Designing a minibinder for bacterial adenylosuccinate lyase

The target sequence: MELSSLTAVSPVDGRYGDKVSALRGIFSEYGLLKFRVQVEVRWLQKLAAHAAIKEVPAFAADAIGYLDAIVASFSEEDAARIKTIERTTNHDVKAVEYFLKEKVAEIPELHAVSEFIHFACTSEDINNLSHALMLKTARDEVILPYWRQTD

The starting binder, 91 residues long: HKHMSKKKKLRILKFLLDLVEELIDYLRYELGVDEEEIEEVIEEFKEIIERIKEAIEEDDDDKFLARVLALLMRFFIIYQQYRRRFRRNNQ

Co-folded model of the target and the binder:
């Protein structure tokens, strides 16, 4: 048995069906990292959308699109970068914060507020929301569609 | 809504059994986890698998779905827990 089947980047053969094997992309190191990035990005976007939080001004459309793309285009290379940073931080959620600070550094509007990534959140908040997203995604995008297809 | 057929539920169950076996082999052979800890993990998954089998016998799609998701989340939590432990120990 190869370890790669536990990382969810190696699809299981046709014995289990392609849709069920998609669960490995959700319940995996890659999946957890992607959902943590998503939670942190959406939190920063919420801070910017809240008029009372003047330290994080409303984002222009280009900045919103850039943040959205980080999540939508999250790759295995991005996951590997987070794992590399984690070797320095010795903290899995902190590594995600640093990864996002790197990603936004070249966009002046976002760089100006990069210290508000993870603002007022705990690592447990990020993990709990990430786990909820994993369950929701597995239910809605994999199991229920598989359930409803004709035998 | 179409009910999930027993055939589909059994196929999902087989996938879950194979997935748990892969986790156990990983813990045992890649991480070198003590057999006492391995036995505790096996027993925990056996209990969840039995509850999934019960939902199949009852033809209860909602219980089946909930128990499958519970197994997958527990699988991942255990995988991450042990992987983090051995990574921190730098063995």
């Amino acid at each position: 048995m190869e370890l790669s089947s536990l990382t969810a980047v190696s699809p299981v053969d046709g014995r289990y069906g392609d849709k069920v094997s998609a669960l490995r992309g959700i319940f995996s190191e890659y999946g957890l990292l992607k959902f943590r990035v998503q939670v942190e990005v959406r939190w920063l976007q919420k801070l910017a959308a809240h008029a009372a939080i003047k330290e994080v001004p409303a984002f222009a459309a280009d900045a919103i699109g850039y943040l959205d793309a980080i999540v939508a285009s999250f790759s295995e290379e991005d996951a590997a970068r987070i794992k590399t940073i984690e070797r320095t931080t010795n903290h899995d959620v902190k590594a995600v914060e640093y990864f996002l600070k790197e990603k936004v550094a070249e966009i002046p509007e976002l760089h100006a507020v990069s210290e508000f990534i993870h603002f007022a959140c705990t690592s447990e908040d990020i993990n709990n929301l990430s786990h909820a997203l994993m369950l929701k995604t597995a239910r809605d995008e994999v199991i229920l569609p598989y359930w409803r297809q004709t035998d | 809504h179409k009910h999930m057929s027993k055939k589909k539920k059994l196929r999902i169950l087989k996938f879950l059994l194979d997935l748990v076996e892969e986790l156990i082999d990983y813990l045992r052979y890649e991480l070198g986890v003590d057999e006492e800890e391995i036995e505790e993990v096996i027993e925990e998954f056996k209990e969840i698998i039995e509850r999934i089998k019960e939902a199949i016998e009852e033809d209860d799609d909602d219980k089946f779905l909930a128990r499958v998701l519970a197994l997958l989340m527990r699988f991942f939590i255990i995988y991450q827990q042990y992987r983090r432990r051995f990574r921190r120990n730098n063995q």

The site is largely helical. The binder's first helix lies against target Y16, V20 and Y146. Its third helix runs from target W147 and I143 across a mostly hydrophobic patch around F27 and L135, ending near the charged E29, E86 and D92. All structures and outcomes here are computed, not measured by experiment. Each round makes one swap in the binder and compares it with the template, the best design so far.

Round 1. For D18L, the predicted result is a loss of binding relative to the template. D18, in the first helix, hydrogen-bonds to target Y16, which a leucine side chain cannot do. The variant cannot be placed reliably, so that explanation remains an inference.

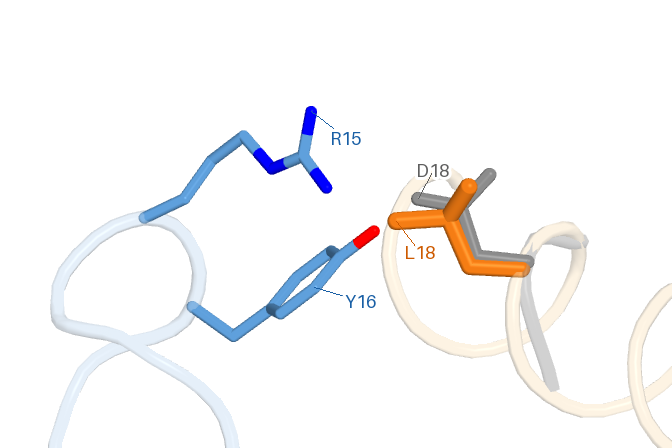
D18L laid onto the template's pose near target R15 and Y16, with the old side chain gray, the new one orange and target residues blue. Dashes in these pictures mark polar contacts in a single prediction; the text follows the consensus of the predictions, so the two can differ.

Round 2. Q80F is predicted to impair binding. Q80, in the third helix, hydrogen-bonds to target E29. The variant's pose is uncertain, but a bulky nonpolar ring is plausibly a poor neighbor for that carboxylate.

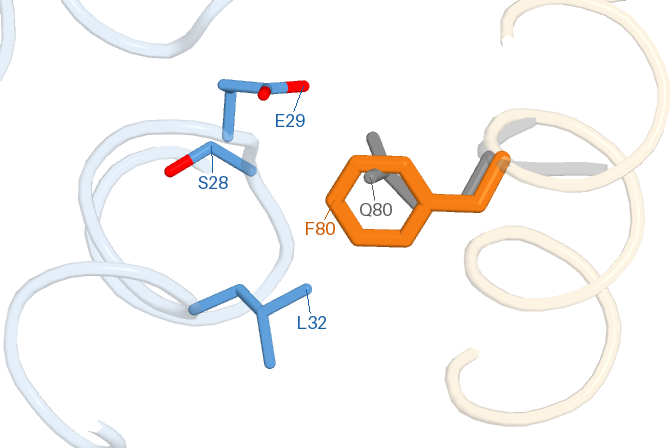
Q80F laid onto the template's pose, with target S28, E29 and L32.

Round 3. Relative to the template, M73Q seems in the model to disfavor complex formation. M73 nestles against target F27, H131 and L135. No dependable pose emerges for glutamine, whose amide may be costly to bury in these largely nonpolar surroundings.

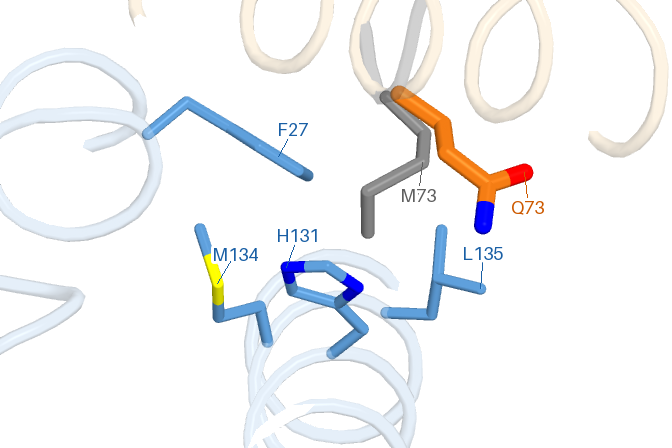
M73Q laid onto the template's pose, with target F27, H131, M134 and L135.

Round 4. For L69W, the computed call is far worse. L69 rests against target R139 and I143 from the middle of the third helix. Tryptophan is hydrophobic too, so its bulk is the likelier problem, though the variant's placement is too uncertain to confirm this.

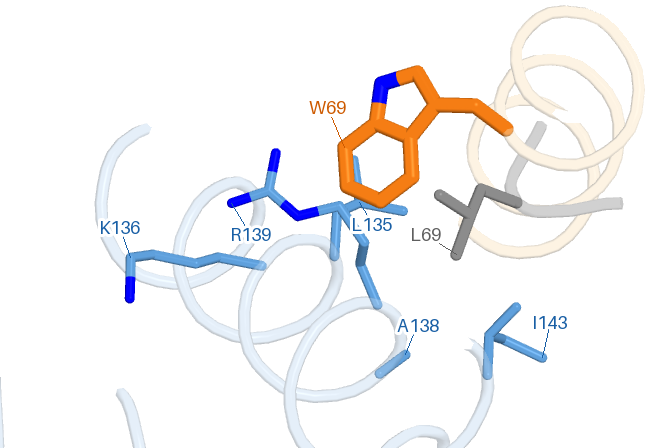
L69W beside target L135, K136, A138, R139 and I143.

Round 5. With F76H, predicted binding is about level with the template. F76 contacts target F27, S28, L32 and M134. Histidine keeps L32 and M134 and hydrogen-bonds to target H131, while binder L65 and L69 lose some packing. The new bond may offset those losses. The template keeps F76.

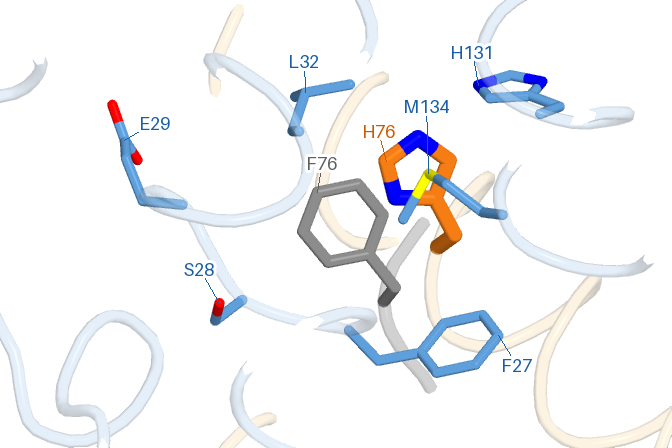
F76H among target F27, S28, E29, L32, H131 and M134.

Round 6. H3E probably makes no real difference to predicted binding. Histidine and glutamate alike only graze target W147 from the binder's N-terminal loop, so the new charge has little to act on. The swap is not kept.

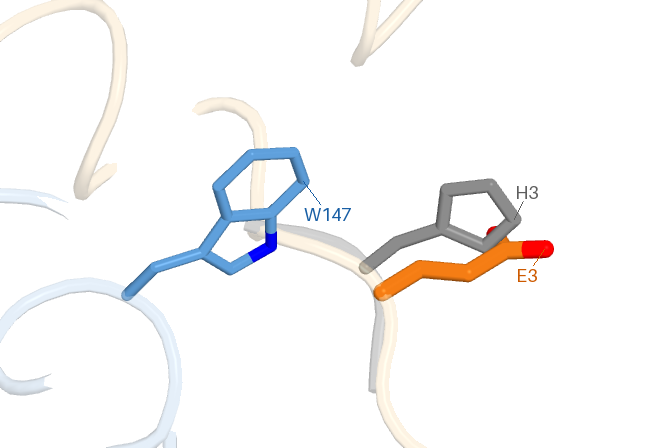
H3E near target W147.

Round 7. In the model, M4K seems to leave complex formation about as it was. M4, in the same loop, lies against target W147, whereas lysine lies against target D151. W147 also loses binder L65 but gains binder K9 and F64, which may even things out. M4 stays.

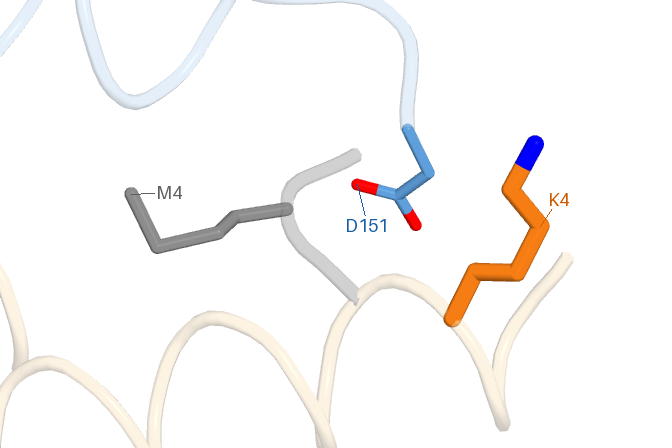
M4K near target D151, with the old binder laid onto the new pose.

Round 8. For D18I, the computed call is worse. Like leucine, isoleucine has no side-chain group to hydrogen-bond with target Y16, and again the pose is unresolved. Two hydrophobic shapes with the same outcome suggest that this position prefers polarity.

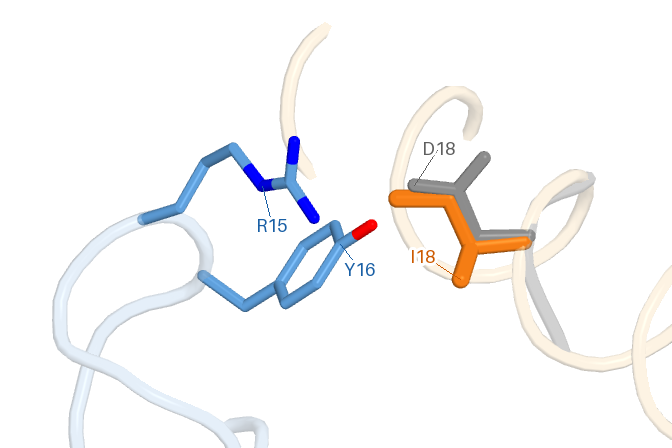
D18I laid onto the template's pose, with target R15 and Y16.

Round 9. Predicted binding for R83N falls below the template's. R83, late in the third helix, forms a salt bridge with target E29. Asparagine is shorter and uncharged, so losing the bridge is a reasonable explanation, although there is no trustworthy pose to check.

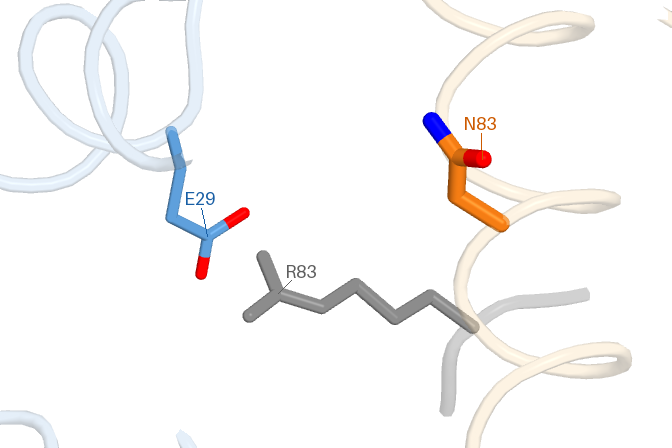
R83N near target E29.

Round 10. E22D is predicted to improve binding. E22, in the first helix, forms a salt bridge with target R24. The shorter aspartate pairs with target R15 instead, hydrogen-bonds to Y16 and fits against V12 and Y16. Binder L19 and the backbone of D18 also engage Y16, while R87 gains a bridge to target E29 and Q80 loses its bond there. The same charge on a shorter arm appears to seat the helix better. This variant becomes the template.

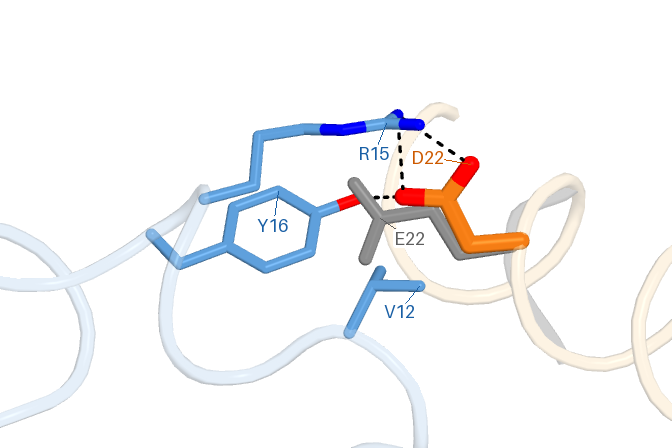
E22D with target V12, R15 and Y16, the old binder laid onto the new pose.

Round 11. Relative to the new template, Y79F seems in the model to favor complex formation. Both rings sit against the target loop of V9, S10 and P11, so the contacts do not explain the gain. Perhaps tyrosine's hydroxyl is partly buried without a partner. F79 is carried forward.

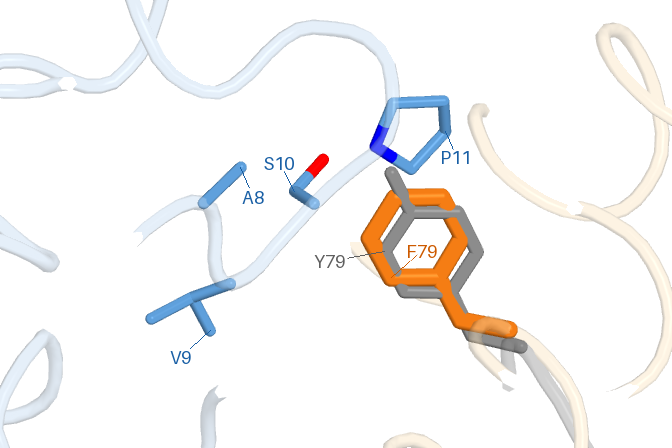
Y79F against target A8, V9, S10 and P11.

Round 12. For L65I, the computed call is better. Isoleucine, early in the third helix, keeps leucine's contacts with target R139 and I143 but gives up W147. That tryptophan also leaves binder M4 and D61 and meets binder I12 and F15. M4 moves to target R148, and binder K8 loses its bond to the target Y146 backbone. The altered branching may let W147 settle against the first helix. I65 joins the template.

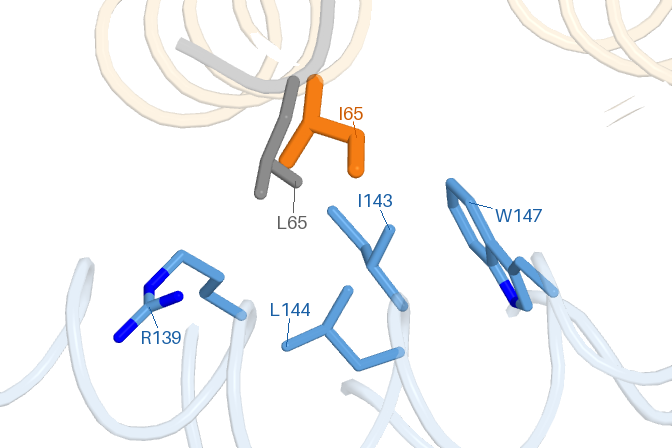
L65I with target R139, I143, L144 and W147.

Round 13. With Q80R, the predicted result is rough parity with the template. Q80 by now only brushes target A8, S28 and E29. Arginine forms salt bridges with target E29 and D92 and touches L32, but comes close to the positive R36. Binder R83 and R87 lose their bridges to E29, and D22 loses its packing against Y16. The swap seems to trade interactions more than add them, and Q80 stays.

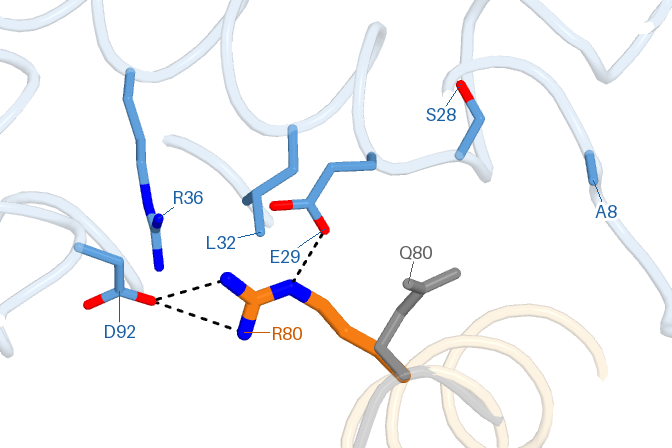
Q80R among target A8, S28, E29, L32, R36 and D92.

Round 14. F76E is predicted to impair binding severely. The ring's contacts with target F27, S28, L32 and M134 give way to an unresolved pose. Since histidine is tolerated here, polarity alone is unlikely to be the cause. More plausibly, the pocket suits a ring and penalizes a buried negative charge near target E29.

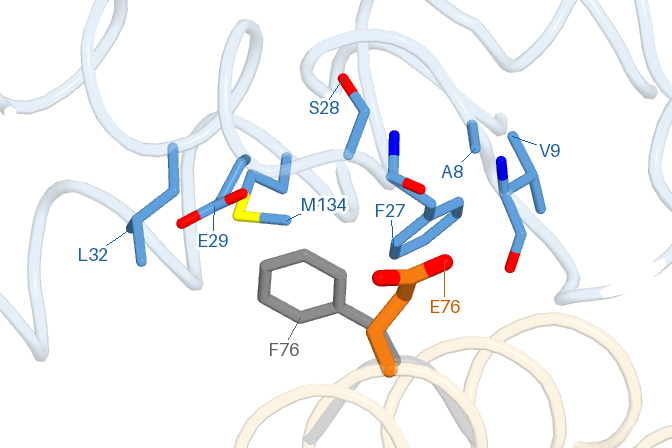
F76E laid onto the template's pose, with target A8, V9, F27, S28, E29, L32 and M134.

Round 15. In the model, F79V seems to strongly disfavor complex formation. Phenylalanine covers target V9, S10 and P11, while valine makes no lasting contact, presumably because it is too short. New bonds from binder K2 and D61 to target R148 evidently do not compensate.

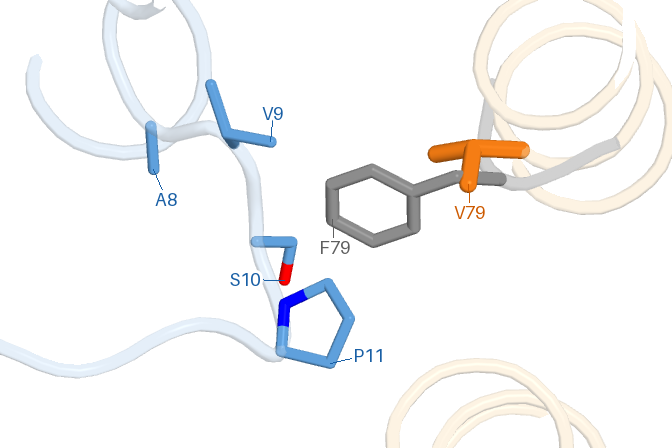
F79V near target A8, V9, S10 and P11.

Round 16. For E30D, the computed call is no real difference. Neither acid makes persistent contact with the target from this spot in the first helix, so shortening the side chain has little to change. E30 stays.

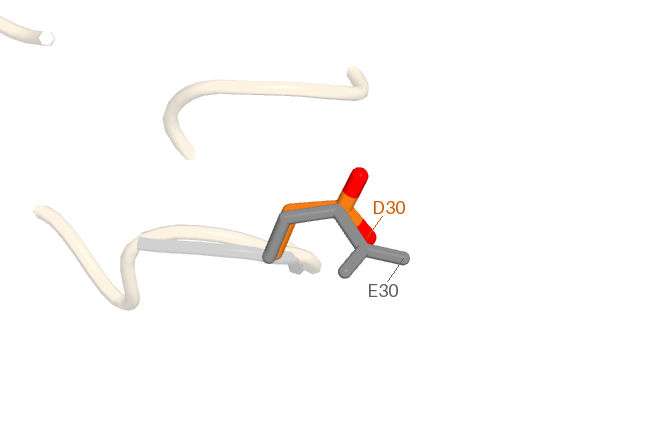
E30D, with no target residue close enough to be drawn.

The best design overall comes from round 12 and carries E22D, Y79F and L65I. It is predicted to bind far better than the starting binder, with a confidently modelled interface.

Its sequence: HKHMSKKKKLRILKFLLDLVEDLIDYLRYELGVDEEEIEEVIEEFKEIIERIKEAIEEDDDDKFIARVLALLMRFFIIFQQYRRRFRRNNQ

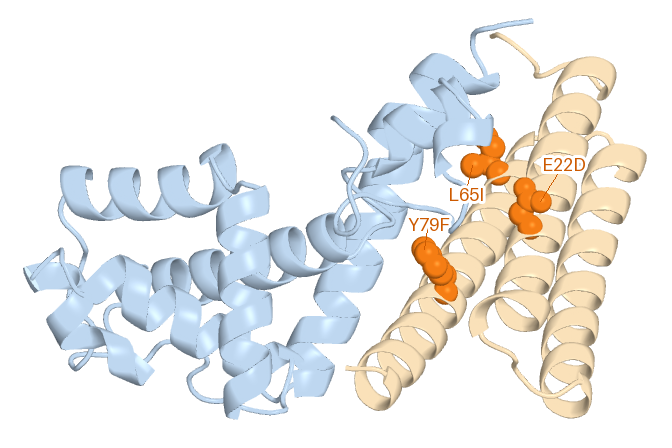
The final complex, with the target pale blue, the binder pale orange and the side chains that differ from the start as orange spheres.

For this target, the predictions favor a hydrophobic face on the binder's third helix, with each side chain sized to its place. That means isoleucine at 65 and leucine at 69 against target R139 and I143, and methionine at 73 against F27 and L135. Position 76 suits a ring, either phenylalanine or histidine, and 79 suits phenylalanine against the V9 to P11 loop. In the final model, binder I12 and F15 also cradle target W147.

Around this core, the predictions favor aspartate at binder positions 18 and 22, by target R15 and Y16, arginine at 83 facing target E29, and a polar side chain at 80. They argue against hydrophobic swaps at 18 and 80, extra bulk at 69, an amide at 73, an acid at 76, a small side chain at 79 and removing the charge at 83. The swaps tried at 3, 4 and 30 matter little.